Client: What chemical problem does this site on arthropod dynein light chain roadblock pose?

Consultant: Greasy side chains from helices and strands lie among charged and polar ones, so a binder must cover the former without stranding the latter away from water. All structures and binding effects here are computed rather than measured, and may be mistaken.

Client: Here is the target: MANQLEETLKRIQSSDGVEGFIVLNNDGVPIKSTIEHSTAVRYSGMIQMLIGPSKQMHKQFNAKDELKSMRLRTKKKEIIIVLDKLYTMIVIQNPTGAKPPI

And the starting nanobody, numbered sequentially: QVQLVESGGGLVQPGGSLRLSCVDSRSTSNLQIRNWYRQAPGKERELVAALILQMIRNYADSVKGRFTISRDNAKNTVYLQMRDLKPEDTAVYYCNLEIVLSEEPSPWGQGTQVTVSS

The first candidate has L to D at position 31, in CDR1, and L to V at position 101, in CDR3. L31 packs against the target's V82, D84, Y87 and M89, and L101 against its L5, V23 and Y87. Does binding survive intact?

Consultant: No, predicted binding weakens sharply, and no reliable pose emerges. Burying a charge and shortening a hydrophobic contact could both hurt.

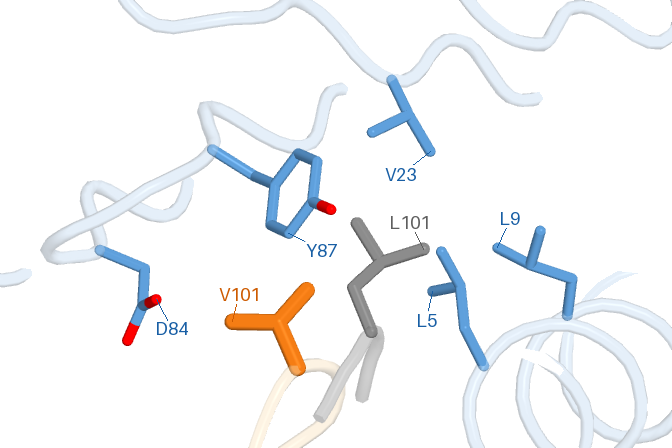
L to V at position 101 near target L5, V23 and Y87, with the old side chain gray, the new one orange and target residues blue. In every panel, a dashed line is a polar contact in that particular model; only those that persist from model to model count as bonds in the text.

Client: Next is V to Q at position 100, where valine rests on the target's helical T8 and I12. Which binds more strongly, this or the starting design?

Consultant: The starting design, by a wide predicted margin. The candidate finds no convincing placement, perhaps because a longer, polar amide suits this greasy spot poorly.

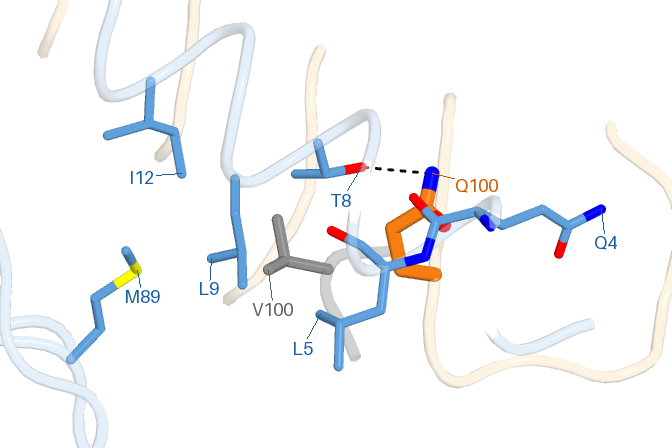
V to Q at position 100, near target T8, I12 and M89.

Client: Take N to K at both positions 30 and 58. N30 touches target K68 and hydrogen-bonds to the L83 backbone and, through its own backbone, to D84. N58, in CDR2, hydrogen-bonds to target S15. Is that a gain?

Consultant: No, it is a large predicted loss, with no dependable pose. Lysine at 30 might repel target K68, but either edit could be responsible.

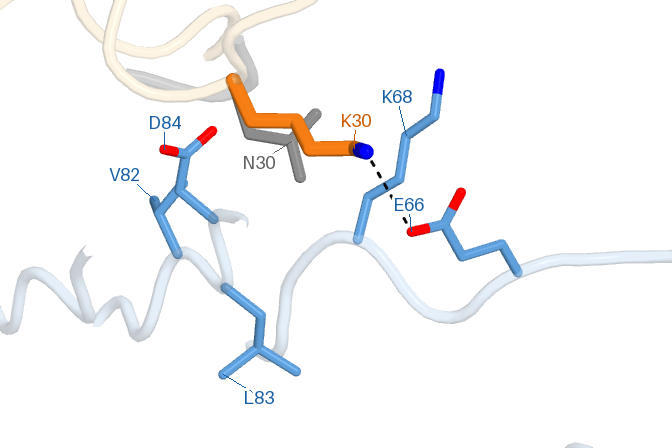
N to K at position 30, near target K68, L83 and D84.

Client: Does L to V at position 31 alone, against the target's V82, Y87 and M89, reduce binding?

Consultant: Yes, greatly in the prediction, leaving the pose uncertain. Valine is still hydrophobic, so leucine's reach and shape probably matter.

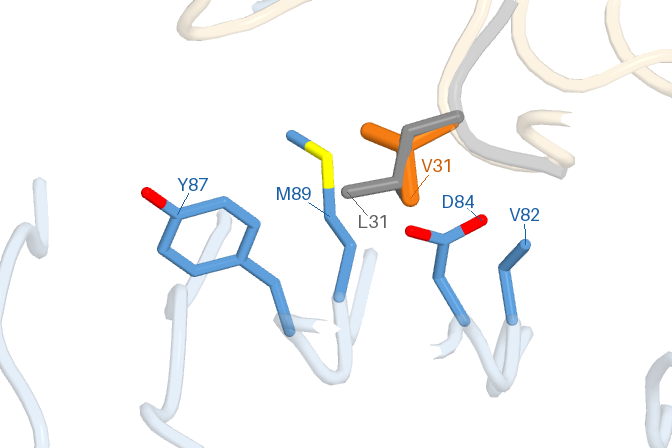
L to V at position 31, near target V82, Y87 and M89.

Client: Does binding withstand N to R at position 30, beside target K68 and L83, with L to I at position 101, on target L5, V23 and Y87?

Consultant: No, it is expected to fall steeply, and no clear pose forms. Arginine brings bulk and charge, while isoleucine branches nearer the backbone; their effects can't be separated.

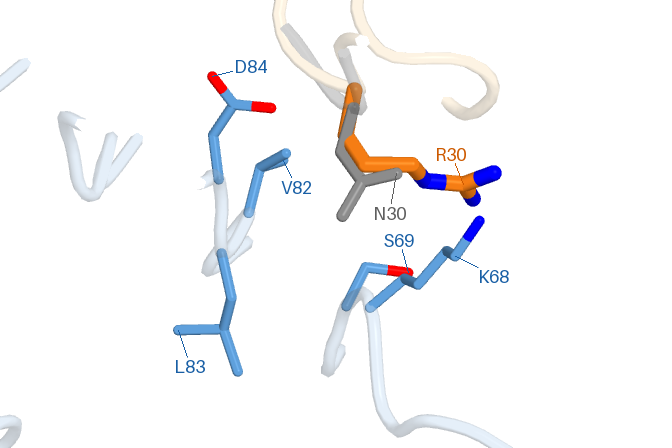
N to R at position 30, near target K68, L83 and D84.

Client: How does N to D at position 58, the hydrogen-bond partner of target S15, rank against the starting design?

Consultant: The candidate appears stronger and becomes the best design so far. D58 still touches S15 without that bond, and the binder's M55 gains a backbone hydrogen bond to target R71. A subtle shift of CDR2 may help, though the local contacts don't explain the gain.

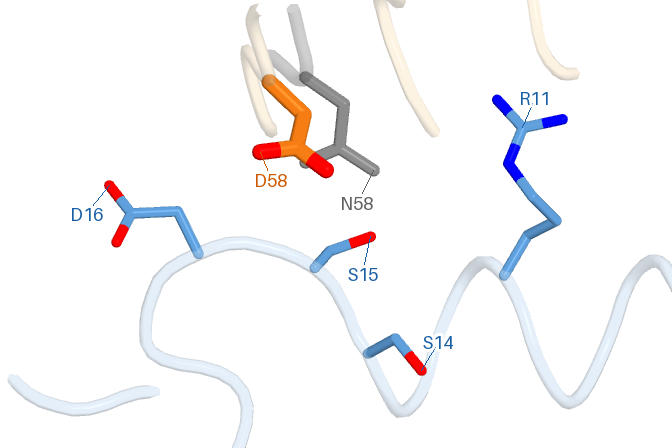
N to D at position 58, near target S15 and D16.

Client: Now T to L at position 28, which has no lasting target contact, with L to D at position 31, on target V82, Y87 and M89. Does that gain binding?

Consultant: No, predicted binding drops heavily, with no trustworthy pose. Aspartate among greasy residues and near target D84 is the likelier cause, though it isn't isolated.

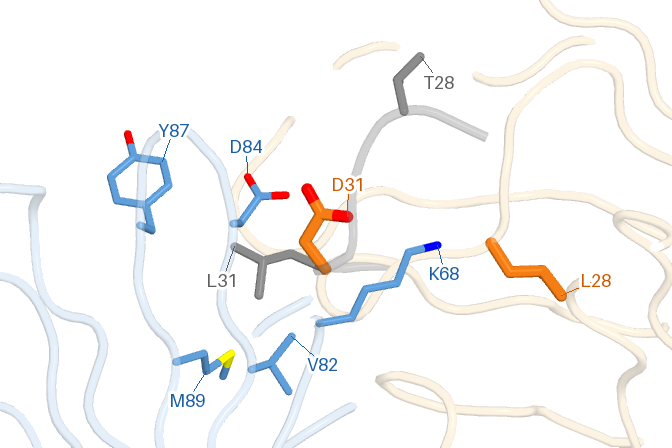
L to D at position 31 and T to L at position 28, overlaid on the earlier design's pose near target K68, V82, D84 and Y87.

Client: Consider I to V at position 52 and V to H at position 100. I52 grazes the target's R11, I12 and S15, while V100 sits on its I12. Is binding reduced?

Consultant: Yes, severely, the prediction says, and the placement is unresolved. Histidine's polar ring may fit badly at 100, but trimming position 52 could contribute.

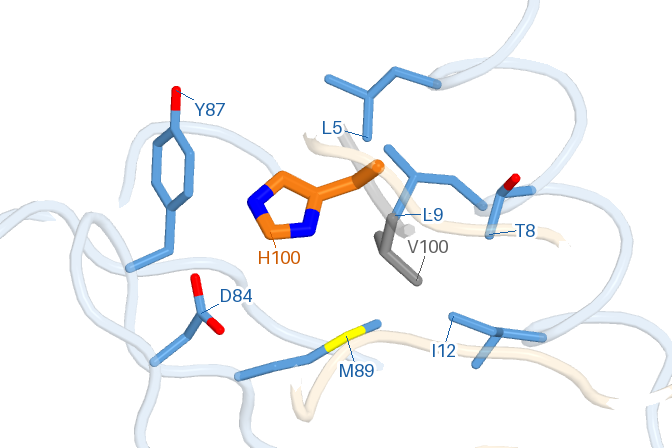
V to H at position 100, near target T8, I12 and M89.

Client: Does binding survive L to R at position 31, where leucine lies between target V82, D84, Y87 and M89?

Consultant: No, it is predicted to be far weaker, without a credible pose. Arginine could in principle pair with D84, but this spot seems to need leucine's nonpolar fit.

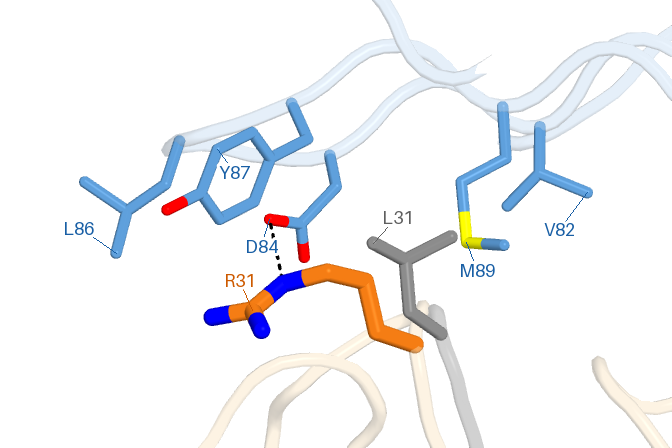
L to R at position 31, near target V82, D84, Y87 and M89.

Client: Rank M to E at position 55 against the best design so far. M55 lies on the target's S69, R71 and I80, with its backbone bonded to R71.

Consultant: They look equivalent in the prediction, so the edit isn't kept. E55 retains the backbone bond and I80 contact, and adds a hydrogen bond to S69 and a salt bridge to R71. These may only repay the cost of taking a carboxylate out of water.

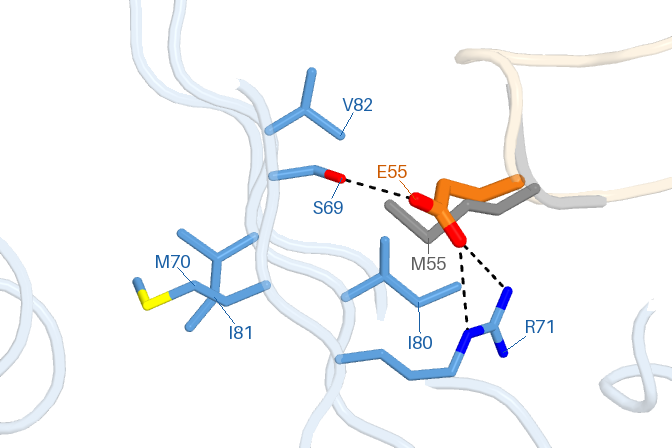
M to E at position 55, near target S69, R71 and I80.

Client: Suppose M to E at position 55 comes with I to L at position 33, where isoleucine contacts target T8 and R11. Is that a gain?

Consultant: Yes, a predicted gain, and both edits enter the best design so far. E55 bonds as before, and L33 covers target T8 and I12, although the binder's L31 loses target M89 and its V100 loses I12. Since E55 alone is neutral, leucine's fit on the helix probably makes the difference, at least in this pairing.

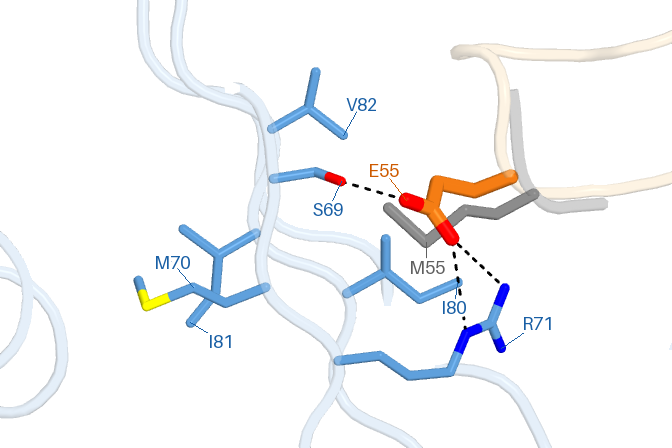
M to E at position 55, near target S69, R71 and I80.

Client: Do N to E at position 35 and D to S at position 58 reduce binding? N35 hydrogen-bonds to target R11; D58 now touches target S15 and bonds to the D16 backbone.

Consultant: Yes, predicted binding falls. E35 forms a salt bridge with R11, but S58 only brushes S15 and D16, and the binder's L33 trades target I12 for R11. Those losses may outweigh the new charge pair.

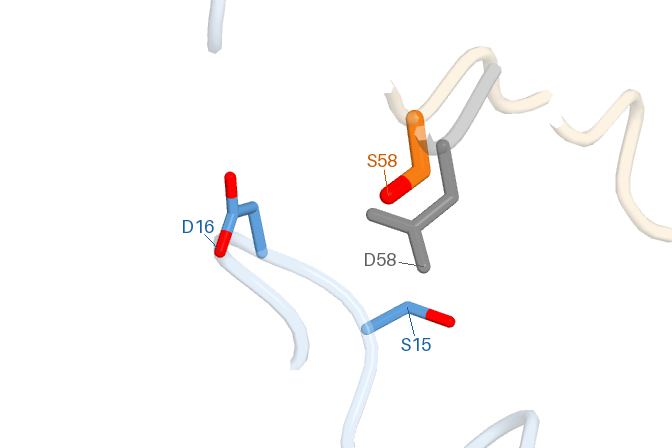
D to S at position 58, near target S15 and D16.

Client: Next come S to K at position 29, which hydrogen-bonds to target D84, and L to A at position 101, which leans on target Y87. Does binding stay intact?

Consultant: No, the computed loss is large. K29 scarcely reaches D84 despite its opposite charge, and A101 hardly meets target L5 or Y87. Losing either the bond or the hydrophobic cover could explain it.

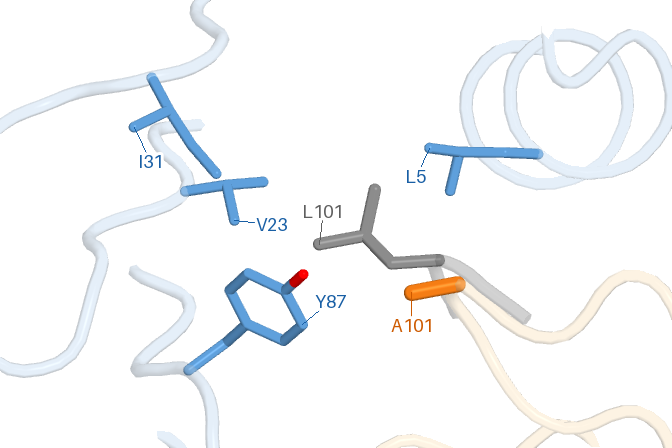
L to A at position 101, near target L5 and Y87.

Client: With I to T at position 56, where isoleucine packs against target I80, which design binds more strongly?

Consultant: The best design so far is predicted to. T56 only skims target S15, I80 and Q93, while the binder's I52 loses target I12 and its D58 loses the D16 backbone bond. A smaller, more polar residue seems to loosen CDR2.

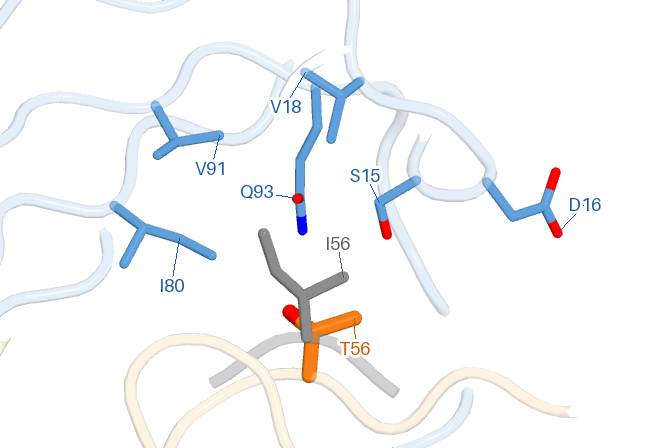
I to T at position 56, near target I80, V91 and Q93.

Client: Is A to I at position 50, with Q to G at position 54, a gain? A50 just grazes target R11, and Q54 has no persistent contact.

Consultant: Yes, binding is predicted to improve, and both edits are kept. I50 packs against R11, G54 stays out of contact, and the binder's I56 adds target V91 and Q93. However, the binder's N35 loses its bond to R11, and its D58 nears the like-charged target D16. Isoleucine may fill a gap, or glycine may ease the turn; neither is tested alone.

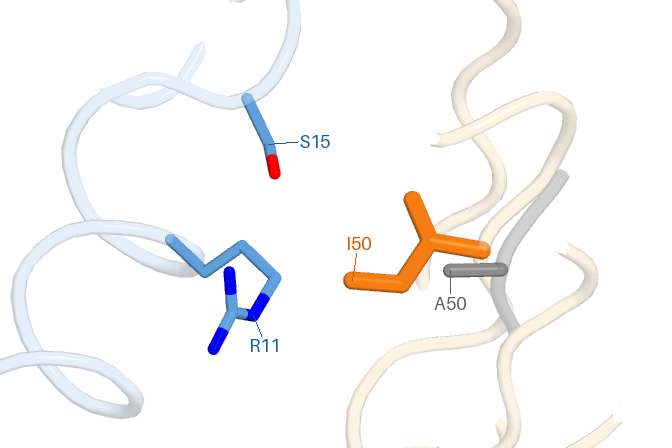
A to I at position 50, near target R11 and S15.

Client: What about L to D at position 33 and E to D at position 98? L33 covers target T8 and I12; E98 hydrogen-bonds to target Q4 and salt-bridges with R11. Does binding drop?

Consultant: Yes, drastically in the prediction, with no settled pose. D33 puts charge on a greasy surface, and D98 may be too short for its partners.

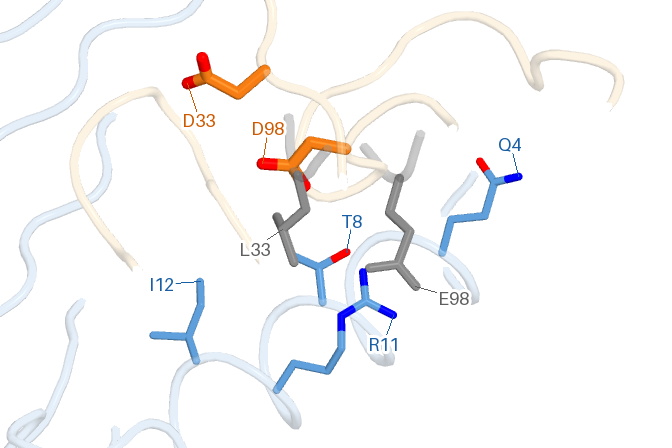
E to D at position 98 and L to D at position 33, near target Q4, T8, R11 and I12.

Client: Does binding survive N to Y at position 30, by target K68, L83 and D84, with V to L at position 100, now on target M89?

Consultant: No, it is expected to weaken greatly, and the pose is unclear. Both residues grow, so crowding at either is plausible.

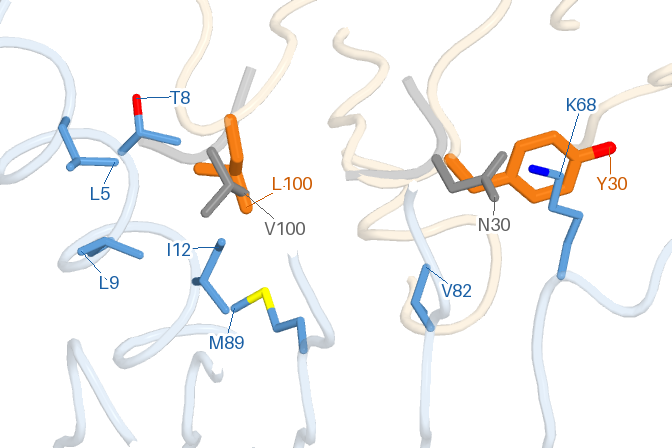
V to L at position 100 and N to Y at position 30, near target K68, I12 and M89.

Client: Which design is best overall?

Consultant: The one carrying L33, I50, G54, E55 and D58. It is predicted to bind far better than the start, with moderate confidence in its interface.

Its sequence is: QVQLVESGGGLVQPGGSLRLSCVDSRSTSNLQLRNWYRQAPGKERELVAILILGEIRDYADSVKGRFTISRDNAKNTVYLQMRDLKPEDTAVYYCNLEIVLSEEPSPWGQGTQVTVSS

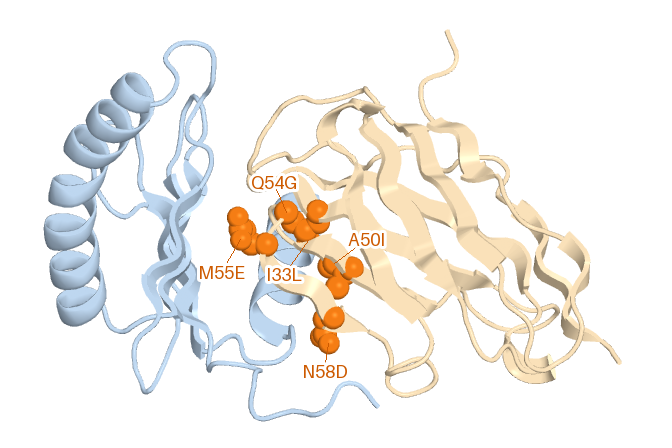
The final complex, with the target pale blue, the binder pale orange and side chains differing from the start as orange spheres.

Client: So what does this target want from a binder?

Consultant: The predictions favor closely fitted hydrophobic side chains at the center. The binder's L31, L53 and V100 cover the target's V82, Y87 and M89 patch, and its L101 meets L5 and Y87. Its L33, I50 and I52 lie along the helix bearing T8, R11 and I12, and its I56 reaches I80 and V91.

Around them, the predictions favor polar groups of the right reach: the binder's S29 and N30 by target L83 and D84, D58 at the S15 and D16 loop, and E98 against R11. E55 pairs with target R71, though alone it looks neutral.

They disfavor charge or shortening at position 31 and greater polarity at 56 and 100. Judging only from paired edits, they also discourage bulk at 30, charge at 33 and replacing leucine at 101. An added salt bridge is no promise of stronger predicted binding.